The target is MlaB from Chitinimonas, the STAS-domain component of the Mla ABC-type transporter.

Target sequence: MPISSAYHHDRCALHLDGPLTIYEARQSKQRLLDELNLARELDIDLAGVSEFDTAGMQILLLLKREAGRLDKPLRFLGHSKAVLAVLDLYNLAGVFGDPVVLASGDEA

Starting nanobody, numbered sequentially along the chain: QLQLVESGGGLVQAGGSLRLSCTASGSTDAMGWFRQGPGKEREFVAYIVVDTGNTYYADSVKGRFTISRDNAKNTLYLQMNSLKSEDTAVYYCAAKEPYATGWNVWGKGTRVTVSS

Predicted structure:
């Protein structure tokens, strides 16, 4: 899965483009965890996520848990239809932020 | 304070190669290369996590650039092949010190100019 990043001061913005599924899980998980550790603040733009499954969901849950442990701001933005469908199936949309409420940010 | 000293920048024709070096004066958890082209924001190029050896590349440089590190010399390298005009930028070495929360040390940069 292509992941692009931009740094503005100490804030890192990651843009995910393509599938985030069991087939991408190991490499994507490791990349996202390393970025979380290396940035002061991390925004993850999910708008380009074209396919998403339970493995993708488990990666996002892990990132949220790790961000809390590290006391680092983490925001999920731009939830694609593929992401929303899986989050709605498991009643987890509130866990990853409502797209309308992402600006209030610190609720985990 | 940890210091980073870059070298290896210069003028090169499109299709050519350059190798950047960055020597660190102390311990690091991660080291990497970032670049800033004219009128652009600083962007990630490649980095390596020291403990695991994990390497990551921006999509725009995959297959053309190779990051590596000589642990004995505390020296980070970026081998840049098949250079394009869009690779023209100031290249910055960056590091995360063990106690820091993120990328906290930056070199002064080395200029790479790719002419057509």
């Amino acid at each position: 899965m292509p992941i692009s990043s931009a740094y503005h001061h100490d804030r890192c913005a990651l843009h995910l483009d393509g599938p985030l599924t069991i087939y991408e899980a190991r490499q994507s998980k490791q990349r996202l965890l390393d970025e979380l550790n290396l940035a002061r603040e991390l925004d993850i733009d999910l708008a380009g996520v074209s396919e998403f499954d339970t493995a993708g969901m488990q990666i996002l849950l892990l990132l949220k848990r790790e961000a809390g442990r590290l006391d680092k701001p983490l925001r999920f933005l731009g939830h694609s239809k593929a992401v929303l469908a899986v989050l709605d199936l498991y009643n987890l949309a509130g866990v990853f932020g409502d797209p309308v409420v992402l600006a209030s940010g610190d609720e985990a | 304070q940890l210091q980073l000293v870059e070298s290896g920048g210069g003028l090169v024709q499109a299709g050519g190669s350059l190798r950047l070096s960055c020597t660190a004066s102390g311990s690091t958890d991660a080291m990497g290369w970032f670049r800033q082209g004219p009128g652009k924001e600083r962007e990630f190029v490649a980095y390596i996590v020291v403990d695991t050896g994990n390497t990551y590349y921006a999509d725009s440089v995959k297959g053309r650039f190779t990051i590596s590190r000589d642990n004995a010399k505390n020296t980070l390298y970026l081998q840049m092949n098949s250079l394009k005009s869009e690779d023209t930028a100031v290249y910055y070495c960056a590091a995360k010190e063990p106690y820091a929360t993120g990328w906290n040390v930056w070199g002064k940069g080395t200029r790479v100019t790719v002419s057509s």

The structures and binding effects described here, however plausible, are computed rather than measured.

What does Y47N, in the binder's framework just before CDR2, do to binding? It is predicted to be neutral, and the starting design remains the current lead. Y47 lies against D34, E35 and L38 on a target helix and hydrogen-bonds to E35, whereas the shorter asparagine only grazes L38. The contacts do not explain why this loss costs so little.

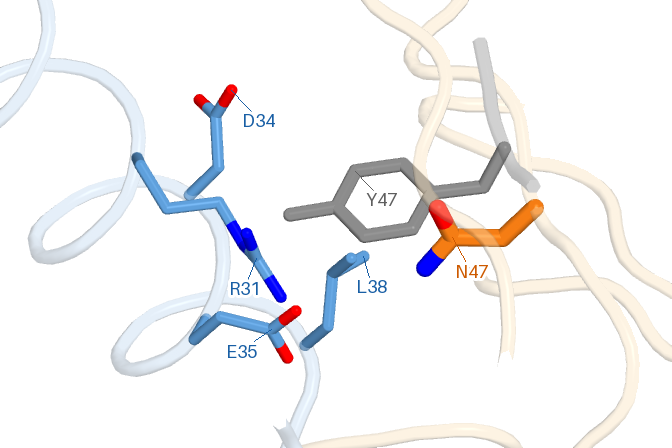
Y47N near target R31, D34, E35 and L38, with the old side chain in gray, the new one in orange and target residues in blue. The close-ups each come from a single predicted structure, whose polar contacts are dashed; the text counts only contacts that most of the models share.

How does T101Y, in CDR3, fare? This candidate is predicted to bind far more tightly and becomes the current lead. T101 offers only a backbone hydrogen bond to target K72, while tyrosine rests against target loop residues A39 and R40, probably covering them better with its broad ring. Elsewhere, binder G102 gains a backbone hydrogen bond with target L38 and binder F44 meets target Y7, although some other contacts with L38 and Y7 are lost.

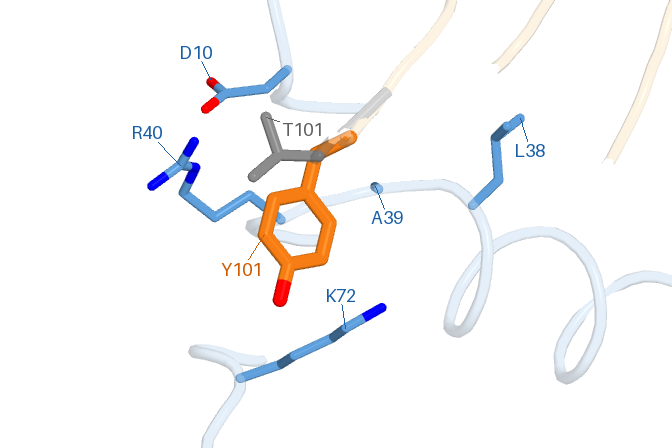
T101Y beside target D10, L38, A39, R40 and K72, with the old binder laid onto the new pose.

What follows from Y47F, which removes a hydroxyl? Predicted binding is far weaker than for the current lead. Y47 touches and hydrogen-bonds to target E35, and the phenylalanine variant cannot be placed reliably. A polar group may matter here, though the earlier tolerance of asparagine suggests that this particular bond is not always needed.

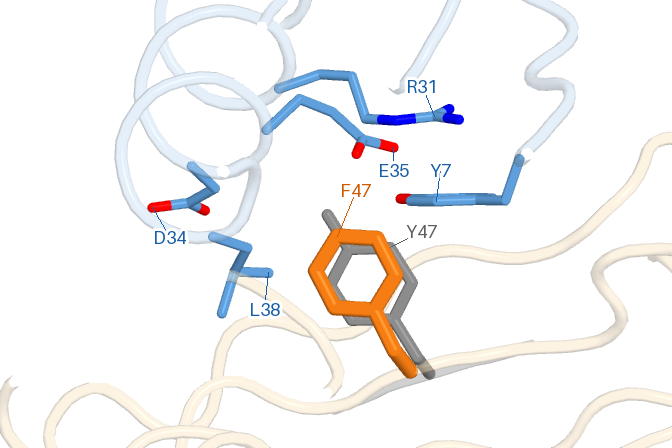
Y47F with target Y7, R31, D34, E35 and L38.

What happens when D51S in CDR2 joins A100Y and G102A in CDR3? The set is predicted to be beneficial, and all three substitutions are carried forward. A102 keeps the backbone hydrogen bond with target L38 and adds nonpolar contact with it, while positions 51 and 100 have no lasting target contact before or after. Binder Y47 also regains target L38, binder W103 loses it, and binder Y101 reaches target D10. The added methyl is a plausible contributor, but no substitution can be credited alone.

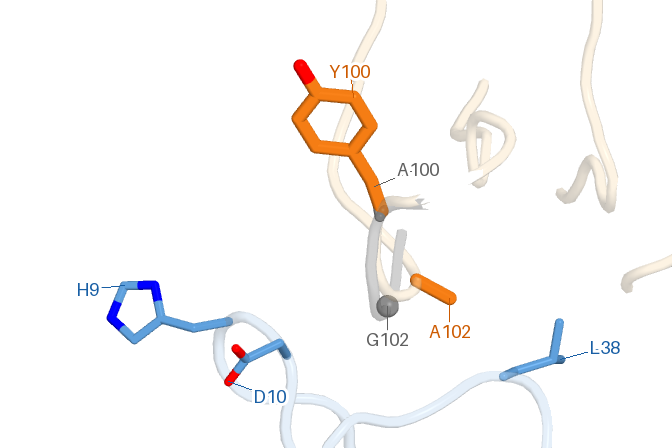
G102A and A100Y with target H9, D10 and L38.

How does a candidate with Y47A, V49R and Y101Q compare? It scores far below the current lead, and its modelled placement is uncertain. The substitutions remove the ring beside target E35 and L38, put a long charged chain where valine meets target D34, and remove the ring beside target D10, A39 and R40. Their effects cannot be separated.

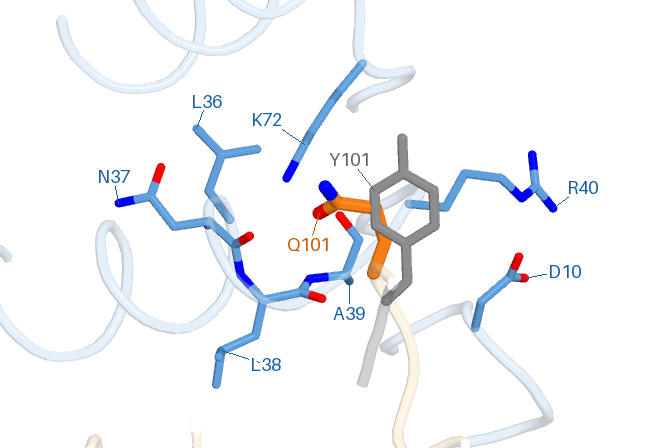
Y101Q laid onto the earlier design's pose, with target D10, L36, N37, L38, A39, R40 and K72.

What about Y47A, Y56W and W103Q together? They are predicted to be very damaging, and the binder sits differently. Position 56, just past CDR2, leaves target Q30, R31 and D34 for L38, A39 and R40. Binder A47 only brushes target N37, and binder Q103 scarcely reaches target R31, whereas W103 lies against target Y7. Losing two aromatic side chains may unseat the binder, but the cause is not isolated.

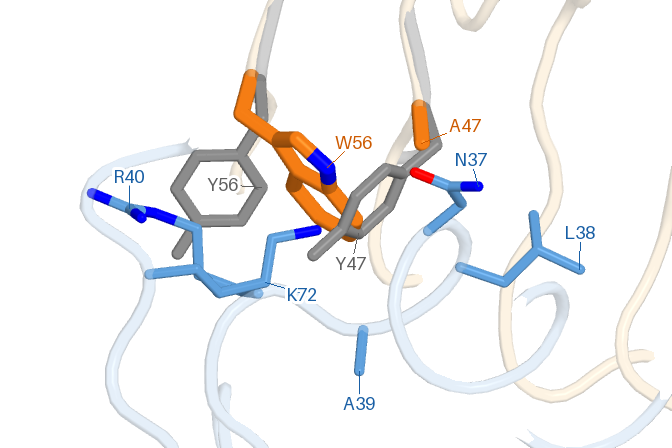
Y56W and Y47A with target N37, L38, A39, R40 and K72, the old binder laid onto the new pose.

How does the binder respond to N54K, Y101M and W103V? It is predicted to bind far more weakly, with no dependable arrangement on the target. In the current lead, N54 of CDR2 touches target Q30 and hydrogen-bonds to target D34, while the two CDR3 rings cover target Y7, D10, A39 and R40. Any of the replacements could be responsible.

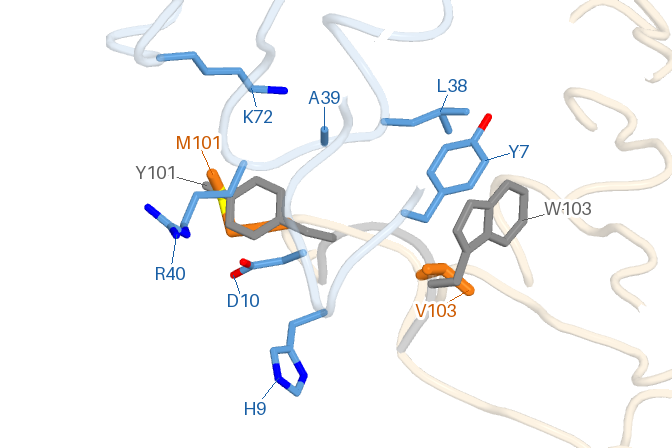
Y101M and W103V laid onto the earlier design's pose, with target Y7, H9, D10, L38, A39, R40 and K72.

What is the effect of N54I, T55M and Y101P? Predicted binding is weaker, so the current lead stays. I54 still touches target Q30, but its hydrocarbon side chain cannot hydrogen-bond to D34, and position 55 has no steady contact either way. P101 trades target D10, A39 and R40 for a backbone hydrogen bond to K72. The losses at 54 and 101 may both contribute.

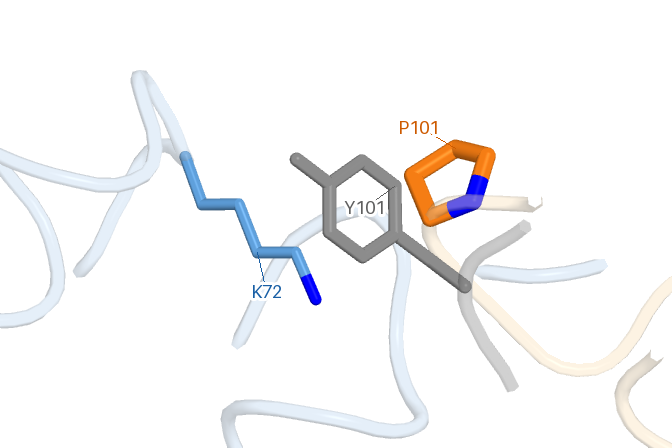
Y101P with target K72, the old binder laid onto the new pose.

Where do N54L, A102W and W103V leave the design? This candidate scores far below the current lead and yields no trustworthy complex. Leucine lacks the amide that bonds to target D34, tryptophan may be too bulky where alanine meets target L38, and valine offers target Y7 less surface. These remain untested explanations, since the substitutions come together.

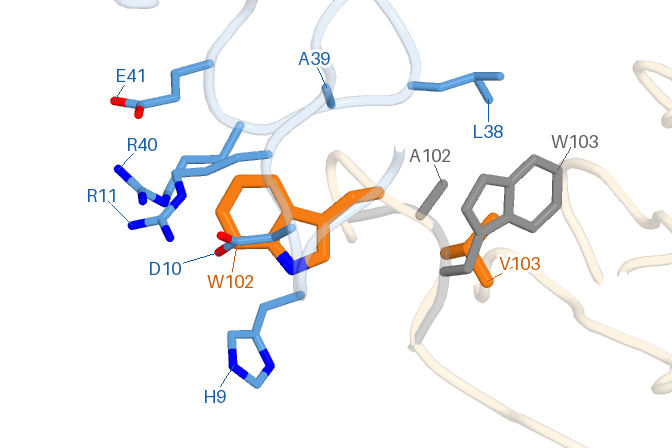
A102W and W103V laid onto the earlier design's pose, with target H9, D10, R11, L38, A39, R40 and E41.

What comes of exchanging one aromatic residue for another with Y101W? The substitution is predicted to be strongly deleterious. Tryptophan keeps target A39 and R40 and adds L38, but loses D10. The backbone hydrogen bond between binder A102 and target L38 also disappears, suggesting that the larger ring disturbs the seating of CDR3.

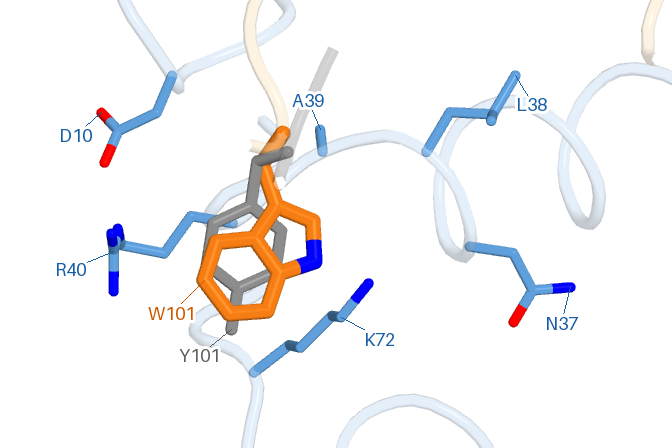
Y101W with target D10, N37, L38, A39, R40 and K72.

How does N54K do alone? It is predicted to bind more weakly than the current lead. Lysine stays against target Q30 but loses the hydrogen bond to D34, and binder Y56 loses a hydrogen bond to target Q30. A positive charge near an aspartate apparently does not replace a short, well-placed amide.

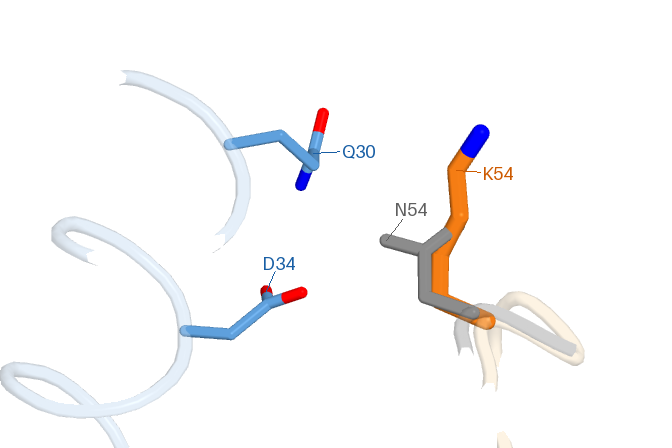
N54K with target Q30 and D34.

And how does Y56W do alone? It is predicted to be advantageous, and this candidate becomes the current lead. Tryptophan gives up tyrosine's hydrogen bonds to target Q30 but still bonds to D34, lies along Q30 and R31, and extends to Q27. The indole probably suits this helix by pairing a broad face with an NH donor. Its earlier appearance alongside Y47A and W103Q apparently masks this benefit.

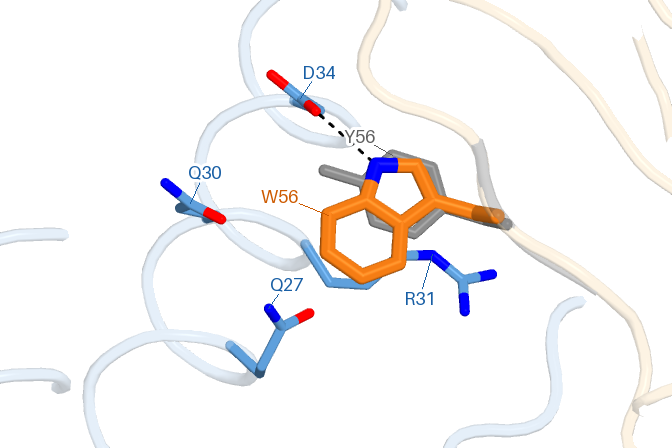
Y56W with target Q27, Q30, R31 and D34.

What does the aliphatic substitution Y101L bring? Predicted binding is far weaker. Tyrosine's contacts with target D10, A39 and R40 give way to a backbone hydrogen bond to K72, and binder A102 slips from target L38 toward A39 and R40. Hydrophobicity alone seems insufficient here.

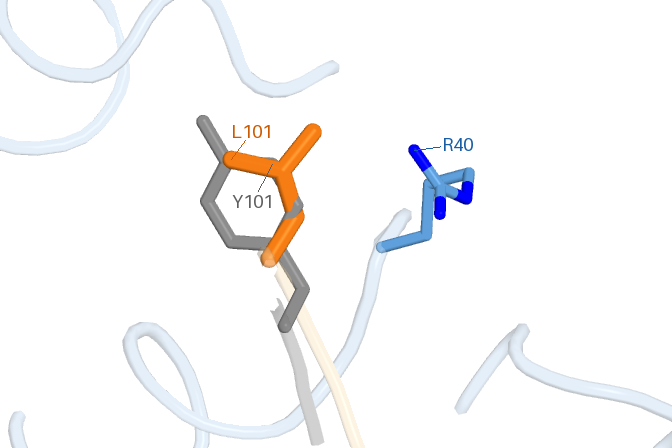
Y101L with target R40, the old binder laid onto the new pose.

What if Y101R places a charge there? This candidate scores far below the current lead. Arginine hydrogen-bonds to the backbone of target L70 and D71, but it leaves tyrosine's site and lies near the like charge of target R40. Binder A102 also loses its hold on target L38. Repulsion and lost contacts probably outweigh the new bonds.

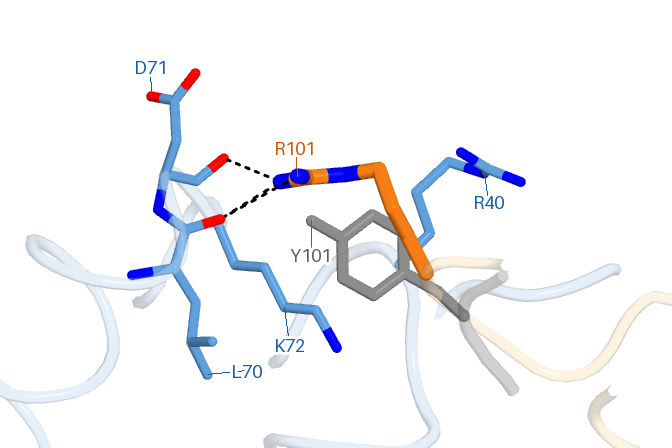
Y101R with target R40, L70, D71 and K72, the old binder laid onto the new pose.

What does W56R do beside the target helix? The candidate is predicted to bind far more weakly than the current lead, and its position on the target is unresolved. W56 spans target Q27, Q30 and R31 and hydrogen-bonds to D34. Arginine could in principle pair with D34, but it lacks the aromatic face of tyrosine or tryptophan and may be repelled by R31.

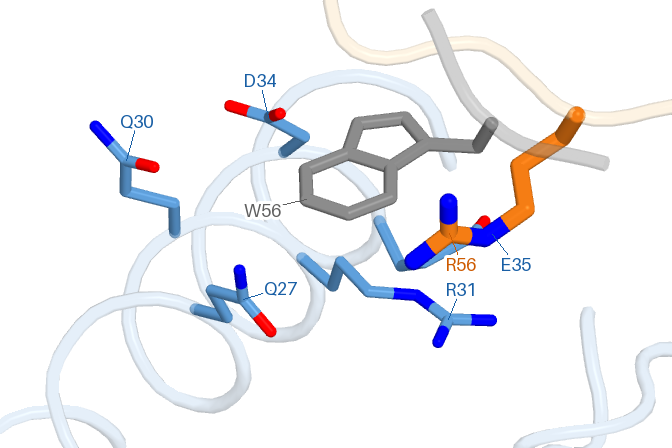
W56R with target Q27, Q30, R31, D34 and E35.

How does Y101T, restoring the starting residue, behave in this background? It is predicted to be highly damaging. Threonine returns to its backbone hydrogen bond with target K72 in place of tyrosine's loop contacts, and binder A102 again parts from target L38. This supports the idea that tyrosine helps position its neighbor.

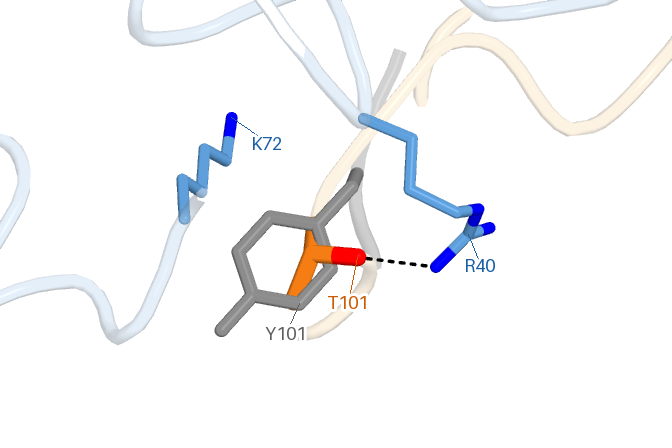
Y101T with target R40 and K72, the old binder laid onto the new pose.

What results from N54H in CDR2? Predicted binding is far weaker than for the current lead. Histidine touches and hydrogen-bonds to target Q30 but gives up asparagine's bond to D34, and binder Y101 loses target D10. As with lysine, contact with Q30 seems a poor substitute for the bond to D34.

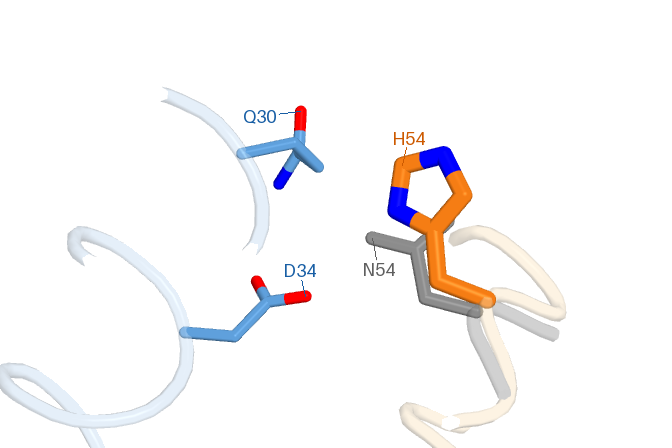
N54H with target Q30 and D34.

The best design overall carries D51S, Y56W, A100Y, T101Y and G102A. It is predicted to bind far more tightly than the starting nanobody, and its interface is modelled with confidence.

Final sequence: QLQLVESGGGLVQAGGSLRLSCTASGSTDAMGWFRQGPGKEREFVAYIVVSTGNTWYADSVKGRFTISRDNAKNTLYLQMNSLKSEDTAVYYCAAKEPYYYAWNVWGKGTRVTVSS

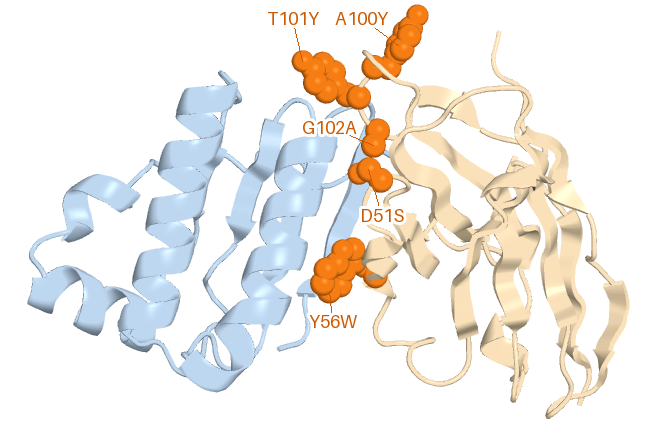
The whole final complex, with the target in pale blue, the binder in pale orange and the side chains that differ from the start as orange spheres.

The predictions favor a binder that covers the target helix from Q27 to L38, the neighboring loop residues D10, A39 and R40, and the strand residue Y7. Along the helix, they favor tryptophan over tyrosine at binder position 56 and asparagine at 54, with both positions hydrogen-bonding to target D34 and binder V49 resting against it. Binder Y47 meets target E35 and L38, although asparagine is tolerated there in the starting design. In CDR3, tyrosine is clearly preferred at 101, against the target loops. Beside it, a small alanine at 102 holds target L38, while binder W103 joins framework residues F34 and F44 around target Y7. Positions 49, 102 and 103 change only in combinations, so their needs are less certain.

The predictions argue against phenylalanine at binder position 47, lysine or histidine at 54, arginine at 56, and any of the replacements tried for Y101, whether smaller, larger, aliphatic or charged.